# Tuning a minibinder against a MarR family regulator

The target is a MarR family winged helix-turn-helix transcriptional regulator from Maritalea, or possibly one domain of it. The site combines a helical surface with neighboring strands and a loop, and the binder is a 67-residue miniprotein.

Target sequence: MAKKTENTLLFALIEAGALSRQAALAPLRELGLLPGDDAILLWLNGNPETEFSEMVFELGLEKQTLRTVLFRFQNTGLVTCVPTQNTNDLDVSLTEGGQRLIDALEHHWRTLDKQLRAQLQPKKSKKLKKALHKLADSF

Starting binder: GYEINSQGEYVLLGTDEPELPPEVRALLERAAREGRRVVIQAWSDEAYEALAERYRDNPRFQVVNLA

The predicted pose of the binder on its target:
């Protein structure tokens, strides 16, 4: 039984992306994180003094989703949320513990990237990156 | 529903209900009397209105509308 759709360039890209994402997220459970938490923590690492309302706008998240994640991050010591003078907002900042967790994730990602490049050889890795950039520009 | 957490000098409550169970209310008010700060994240406008009014005059309470 041939699955012609699964043998297309499109589905090869979907599968490789999904498997790469799965590998990138592999340590989250051990670190006490859920899928998606890594994106919010990375945002905070790049935006160390921010507000809840700014995060909703910039991340494009539903308020319910973000407040649930931030409540959990406070419970585990990854962020500090302090009420602002505005009763409808919070000042949000990453803690030292949150920074250490992000550093661990980035180390994992660098290790994974080295492993991927070793599997593809340097020449093929460069060609693949170039092709992926070209595809990203066309979407 | 509600969720509660205690970290250092803060007690955190998140809720969408305007009326807290009596035992939860007593716990929060005791924490405030003991000098801790109580932060209530209201997850509905109804919860915000009721809880902000209830604790209007207590400086240990801060109620934030995240509805």
């Amino acid at each position: 039984m041939a699955k012609k759709t699964e043998n297309t360039l499109l589905f090869a890209l979907i599968e490789a992306g999904a498997l790469s994402r799965q590998a990138a997220l592999a340590p989250l459970r051990e670190l006490g994180l859920l899928p998606g938490d890594d994106a919010i923590l990375l945002w905070l690492n790049g935006n160390p003094e921010t507000e809840f309302s700014e995060m909703v706008f910039e991340l494009g998240l539903e308020k319910q989703t973000l407040r649930t994640v931030l409540f959990r991050f406070q419970n585990t010591g990854l962020v500090t949320c302090v009420p602002t003078q505005n009763t409808n907002d919070l000042d949000v900042s990453l803690t030292e513990g949150g920074q250490r967790l992000i550093d661990a994730l980035e180390h994992h990602w660098r290790t994974l990237d080295k492993q991927l490049r070793a599997q593809l050889q340097p020449k093929k890795s460069k060609k693949l990156k170039k092709a992926l950039h070209k595809l990203a520009d066309s979407f | 529903g509600y969720e509660i957490n205690s970290q250092g000098e803060y007690v955190l409550l998140g809720t969408d209900e305007p009326e807290l169970p009596p035992e939860v209310r007593a716990l929060l008010e005791r924490a405030a009397r003991e000098g801790r700060r109580v932060v209530i994240q209201a997850w509905s406008d109804e919860a915000y209105e009721a809880l902000a009014e209830r604790y209007r005059d207590n400086p240990r309470f801060q109620v934030v509308n995240l509805a």

Each step mutates the working design, meaning the best binder so far, and is judged against it. All structures and outcomes here come from computation, not from measurements of binding.

## 1. Gln7Lys and Leu12Phe

Problem: What happens with Gln7Lys in a binder loop and Leu12Phe in its second strand?

Solution: The pair is expected to leave affinity about the same, so the working design stays. Phe12 rests against the target's Phe71 and Gln74, as leucine does. Lys7 packs on target Asn75, which glutamine only grazes, and binder Tyr10 reaches target Val82. Meanwhile, binder Tyr48 and Asn65 lose their hydrogen bonds to target Thr87. The gains and losses may cancel.

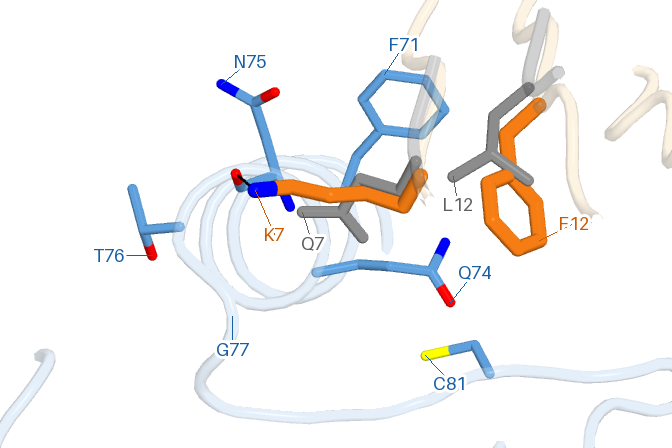
Gln7Lys and Leu12Phe near target Phe71, Gln74 and Asn75, with old side chains in gray, new ones in orange and target residues in blue. Dashes in these pictures mark polar contacts in a single prediction; some don't hold up in repeat predictions, and the text doesn't count them.

## 2. Leu13Trp

Problem: How does the binder's second strand respond to Leu13Trp?

Solution: This mutation is expected to reduce affinity and is dropped. Leu13 only brushes the target's Phe71, and the variant has no reliable docked model. The bulky indole might disturb the binder's own packing, but there are no contacts to confirm that.

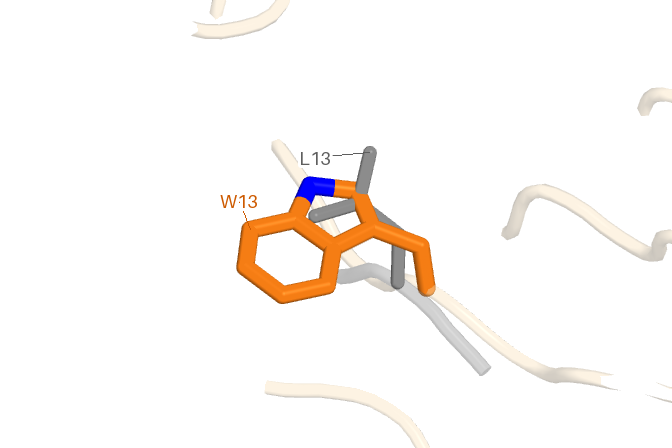
Leu13Trp, with no target residue close enough to be drawn.

## 3. Ile4Leu and Leu66Phe

Problem: What comes of Ile4Leu in the first strand plus Leu66Phe near the C-terminus?

Solution: Together they are expected to reduce affinity sharply, and neither is kept. Ile4 hardly meets the target, whereas Leu66 nestles against target Phe52, Arg67 and Leu90, with a backbone hydrogen bond to Arg67. The variant cannot be placed with confidence. A rigid ring may fit leucine's niche poorly, though Ile4Leu could share the blame.

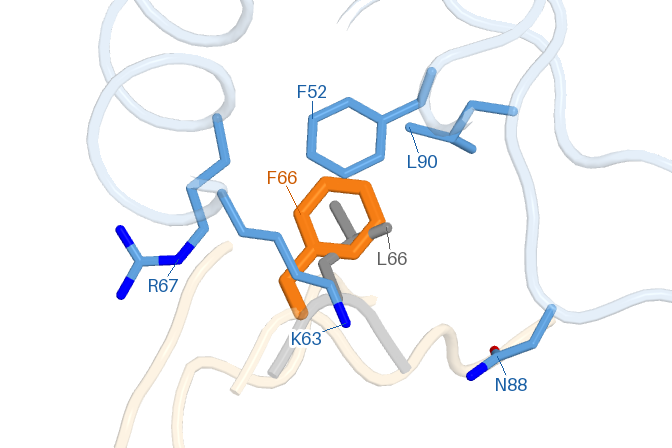
Leu66Phe beside target Phe52, Arg67 and Leu90.

## 4. Glu3Lys and Val64Glu

Problem: What do the charge changes Glu3Lys and Val64Glu do in the first and fourth strands?

Solution: A large reduction in affinity is expected, and both are discarded. In the working design, Glu3 lies against the target's Phe71, and Val64 sits among target Pro83, Asn88, Asp89 and Leu90. No dependable pose emerges for the variant. Burying a carboxylate beside nonpolar residues and an aspartate is plausibly costly, but the two mutations cannot be separated here.

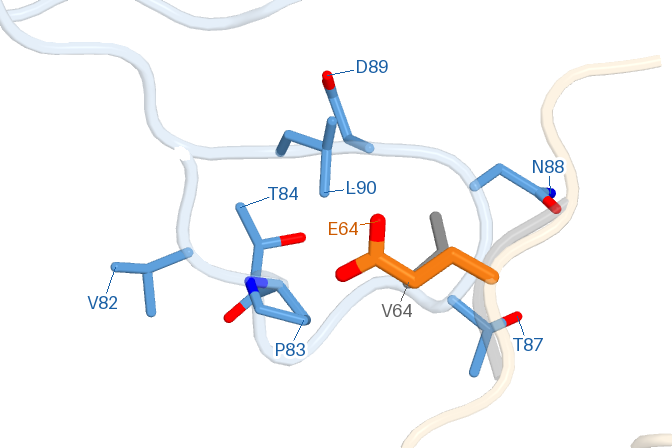
Val64Glu, laid onto the earlier design's pose, near target Pro83, Asp89 and Leu90.

## 5. Asn5Ala

Problem: What is the effect of Asn5Ala in the first strand?

Solution: The mutation is expected to enhance affinity, and it joins the working design. Asn5 hydrogen-bonds to the target's Asn75. Alanine gives up that bond but packs against both Asn75 and Phe71. Nearby, binder Gln7 gains hydrogen bonds to target Gln74 and the Val79 backbone, although binder Tyr48 stops packing on target Thr87. A small nonpolar side chain seems to let this edge settle against the helix, outweighing the lost bond.

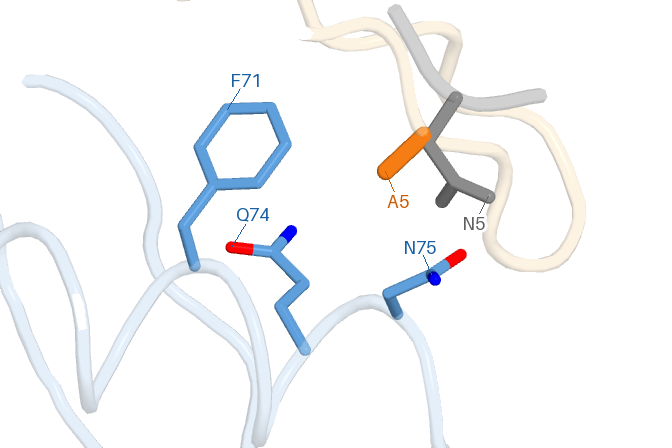
Asn5Ala beside target Phe71, Gln74 and Asn75.

## 6. Gln7Asn

Problem: Does shortening a loop side chain with Gln7Asn matter?

Solution: Here it is expected to reduce affinity, so glutamine stays. In the working design, Gln7 hydrogen-bonds to the target's Gln74, Thr80 and Val79 backbone. Asparagine carries the same amide on a shorter arm and scarcely reaches Gln74. New packing between binder Trp43 and target Phe71 apparently cannot compensate.

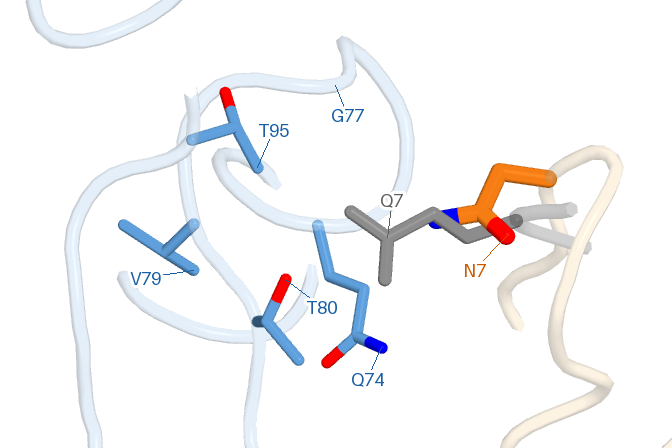
Gln7Asn near target Gln74, Val79 and Thr80.

## 7. Val39Leu and Trp43Tyr

Problem: How does the design fare with Val39Leu in the third strand and Trp43Tyr in the following loop?

Solution: The combination is expected to enhance affinity, and both mutations are carried forward. Each position keeps its partner on the target: Leu39 packs on Pro83, and Tyr43 on Arg67. Between them, binder Gln41 trades packing on target Phe71 for a hydrogen bond to target Gln74, while binder Gln7 loses its bond to that side chain. The rearrangement may explain the gain, but neither mutation can be credited alone.

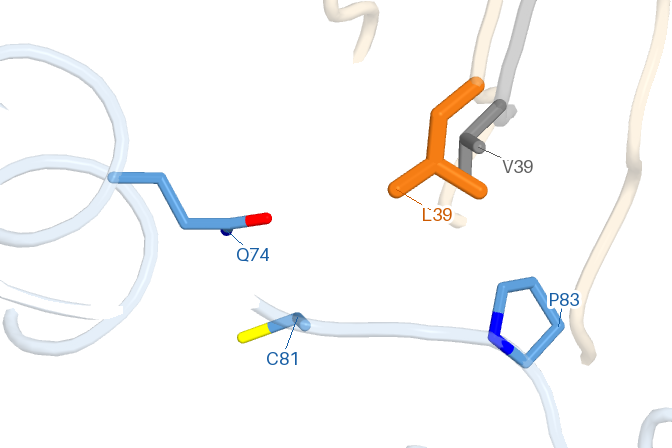
Val39Leu near target Gln74, Cys81 and Pro83.

## 8. Ile4Met

Problem: What does the more flexible side chain of Ile4Met bring to the first strand?

Solution: Affinity is expected to hold steady, and isoleucine remains. Both residues merely skim the target's Phe71, so exchanging one hydrophobic side chain for the other leaves the interface much as it is.

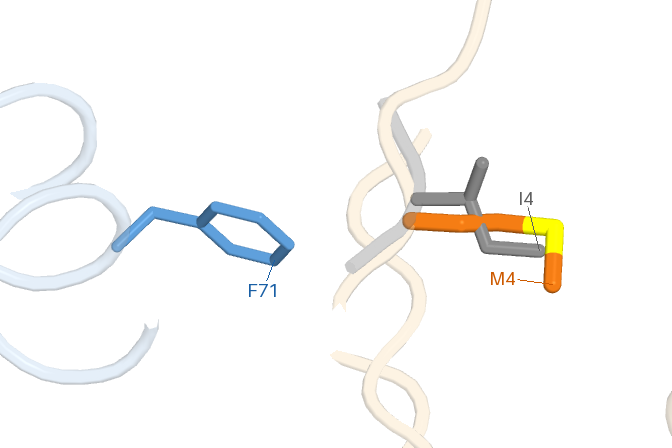
Ile4Met near target Phe71.

## 9. Gln7Leu and Asn65Thr

Problem: What follows from Gln7Leu in the first loop and Asn65Thr in the fourth strand?

Solution: These mutations are expected to reduce affinity substantially and are set aside. Gln7 now donates a hydrogen bond to the backbone of target Gln74, and leucine can only pack against that residue. Thr65 preserves the backbone-to-backbone bond with target Thr87, but neighboring Val64 loses touch with target Leu90. Either loss could contribute.

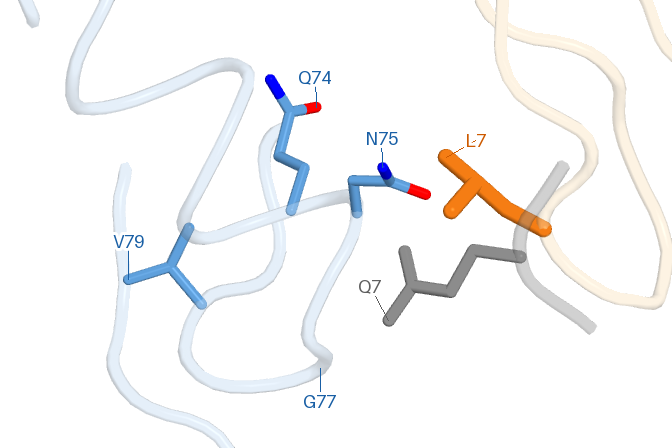
Gln7Leu near target Gln74 and Asn75.

## 10. Gln41Phe

Problem: How does an aromatic ring, introduced by Gln41Phe, suit the third strand?

Solution: The swap is expected to reduce affinity and is not adopted. Phe41 packs against the target's Phe71 and Leu90, and binder Gln7 picks up contact with target Asn75. However, the ring cannot replace glutamine's hydrogen bond to target Gln74. That polar pairing appears to be worth more than the added hydrophobic contact.

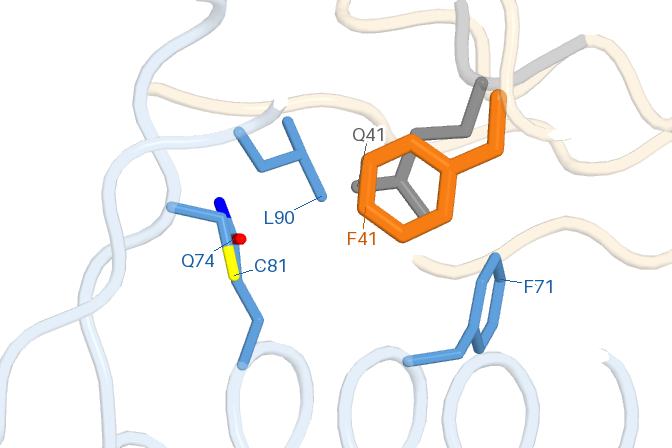
Gln41Phe among target Phe71, Gln74 and Leu90.

## 11. Val64Leu

Problem: What does one extra carbon, from Val64Leu, do in the fourth strand?

Solution: It is expected to reduce affinity markedly, so valine stays. Leu64 still touches the target's Pro83, Thr87 and Leu90, but no longer Asp89. Binder Tyr48 and Asn65 lose their hydrogen bonds to target Thr87, and binder Gln41 loses its bond to target Gln74. Binder Tyr10 does gain contact with target Val82. Compact, beta-branched valine probably fits a space where leucine shifts the surrounding interface.

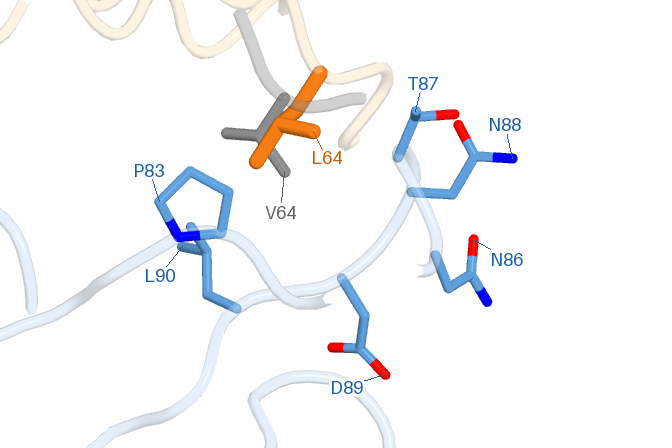
Val64Leu among target Pro83, Thr87, Asp89 and Leu90.

## 12. Tyr48Gln

Problem: What is the result of Tyr48Gln in the second helix?

Solution: Little change in affinity is expected, and the working design keeps tyrosine. Tyr48 hydrogen-bonds to the target's Thr87, while glutamine finds no lasting partner. Binder Val64 and Asn65 also let go of Thr87, and binder Gln41 gains packing on target Leu90. As in step 1, the bonds to Thr87 look dispensable, suggesting that their loss alone does not explain step 11.

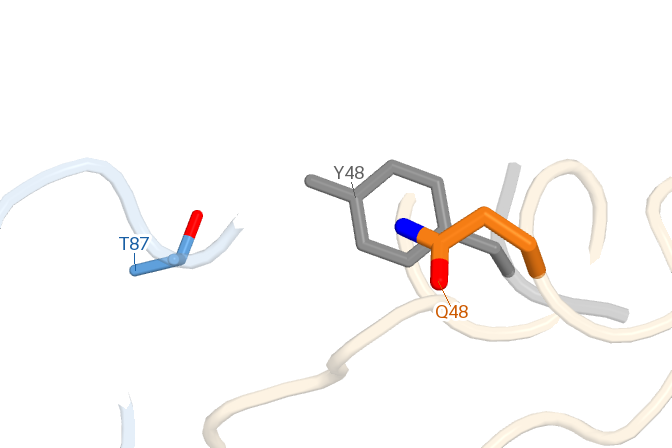
Tyr48Gln near target Thr87.

## 13. Gln7Asn

Problem: How does Gln7Asn play out in the current working design?

Solution: This time it is expected to enhance affinity, and it is kept. Asn7 maintains glutamine's hydrogen bond to the backbone of target Gln74. Further along the binder loop, Glu9 gains a bond to target Thr80, and Tyr10 both packs on and bonds to target Gln74. The shorter side chain may draw the loop closer. In step 6, glutamine has a wider network to lose; after step 7, its remaining bond is one asparagine can also make.

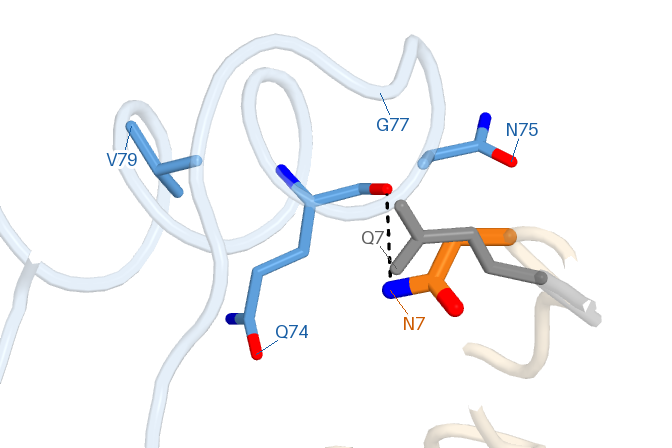
Gln7Asn near target Gln74, Asn75 and Val79.

## 14. Leu39Trp and Tyr48His

Problem: What happens when Leu39Trp in the third strand accompanies Tyr48His in the second helix?

Solution: The pair is expected to reduce affinity steeply, and neither survives. Trp39 still packs on the target's Pro83, but His48 leaves Thr87 and only grazes Asn88, which binder Val64 now contacts. Binder Asn7, Glu9 and Tyr10 lose hydrogen bonds to target Gln74 and Thr80. Since step 12 tolerates losing Tyr48, tryptophan's bulk is the likelier cause, though it is not tested alone.

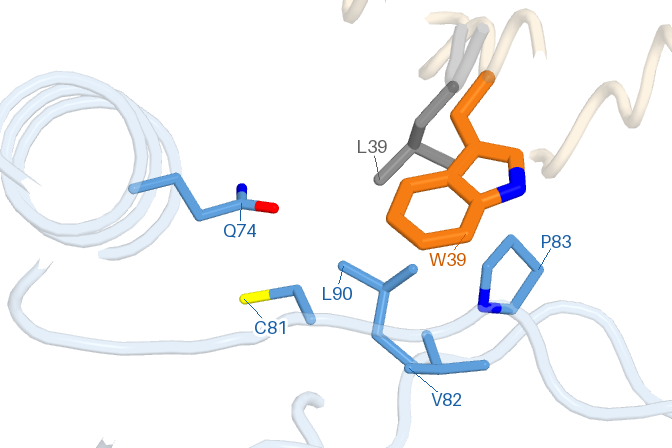
Leu39Trp near target Gln74, Cys81 and Pro83.

## 15. Gly14Phe

Problem: What does adding a side chain through Gly14Phe do to the second strand?

Solution: A major reduction in affinity is expected, and glycine is retained. Gly14 makes only glancing contact with the target's Phe71, and the variant yields no trustworthy pose. There may be no room for a ring, or the backbone may need glycine's conformational freedom.

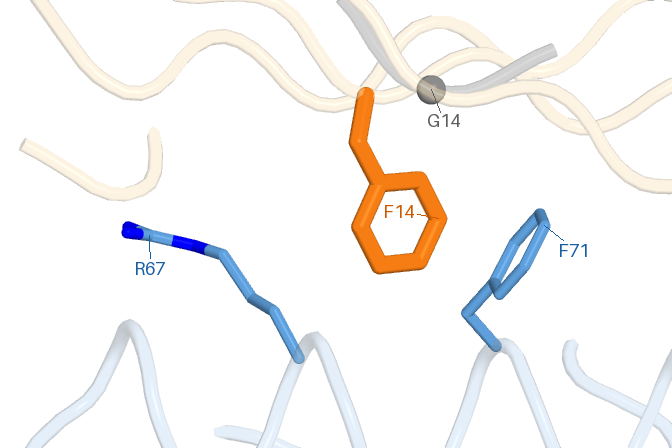
Gly14Phe near target Arg67 and Phe71.

## 16. Arg25Glu

Problem: Does the charge reversal Arg25Glu in the first helix make a difference?

Solution: It is expected to leave affinity essentially unchanged, and arginine stays. Neither side chain makes sustained contact with the target, which probably explains why charge matters so little here.

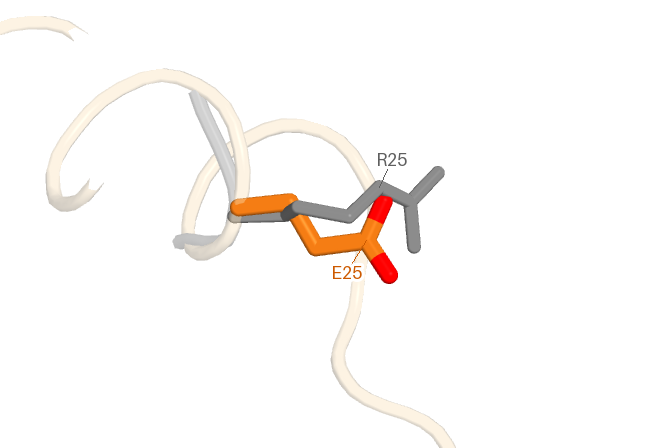
Arg25Glu, with no target residue near enough to be shown.

## 17. Gly14Ala

Problem: How does the second strand take the single methyl group of Gly14Ala?

Solution: Alanine is expected to reduce affinity, though less than phenylalanine, and is not kept. It packs on the target's Phe71, but binder Glu9 loses its bond to target Thr80, and binder Tyr10 disengages from target Gln74. Even a methyl may shift the strand enough to unseat the preceding loop.

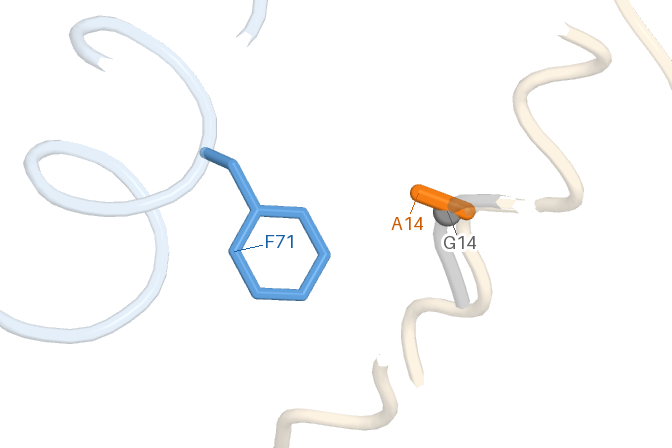
Gly14Ala beside target Phe71.

## What this target wants

The best design is the one from step 13, carrying Asn5Ala, Gln7Asn, Val39Leu and Trp43Tyr. Its interface is modelled with confidence, and its predicted affinity is far better than that of the starting binder.

Final binder: GYEIASNGEYVLLGTDEPELPPEVRALLERAAREGRRVLIQAYSDEAYEALAERYRDNPRFQVVNLA

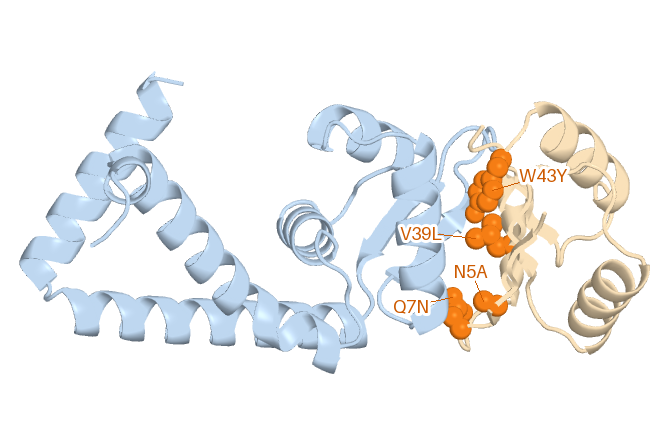
The final complex, with the target in pale blue, the binder in pale orange and side chains that differ from the start as orange spheres.

Around the target's Phe71, the predictions favor a close fit: small, nonpolar Ala5 and glycine at binder position 14, with Glu3 and Leu12 packing alongside. Around target Gln74 and Thr80, they favor hydrogen-bonding partners, supplied by binder Asn7, Glu9, Tyr10 and Gln41. The preferred side-chain length at position 7 depends on the rest of the design.

The other half of the modelled interface relies on moderately sized hydrophobic residues. Binder Leu39 covers target Pro83, Val64 fits between target Pro83 and Leu90, and Leu66 meets target Phe52, Arg67 and Leu90. Binder Tyr43 adds a ring against that arginine. Positions 4, 25 and 48 each tolerate a substitution.

The predictions argue against tryptophan at binder position 13, a side chain at 14, phenylalanine at 41 and leucine at 64. Leucine at 7, tryptophan at 39, glutamate at 64 and phenylalanine at 66 are also suspect, though each is tested only in a pair. Overall, they favor compact packing that lets the polar contacts around target Gln74 form.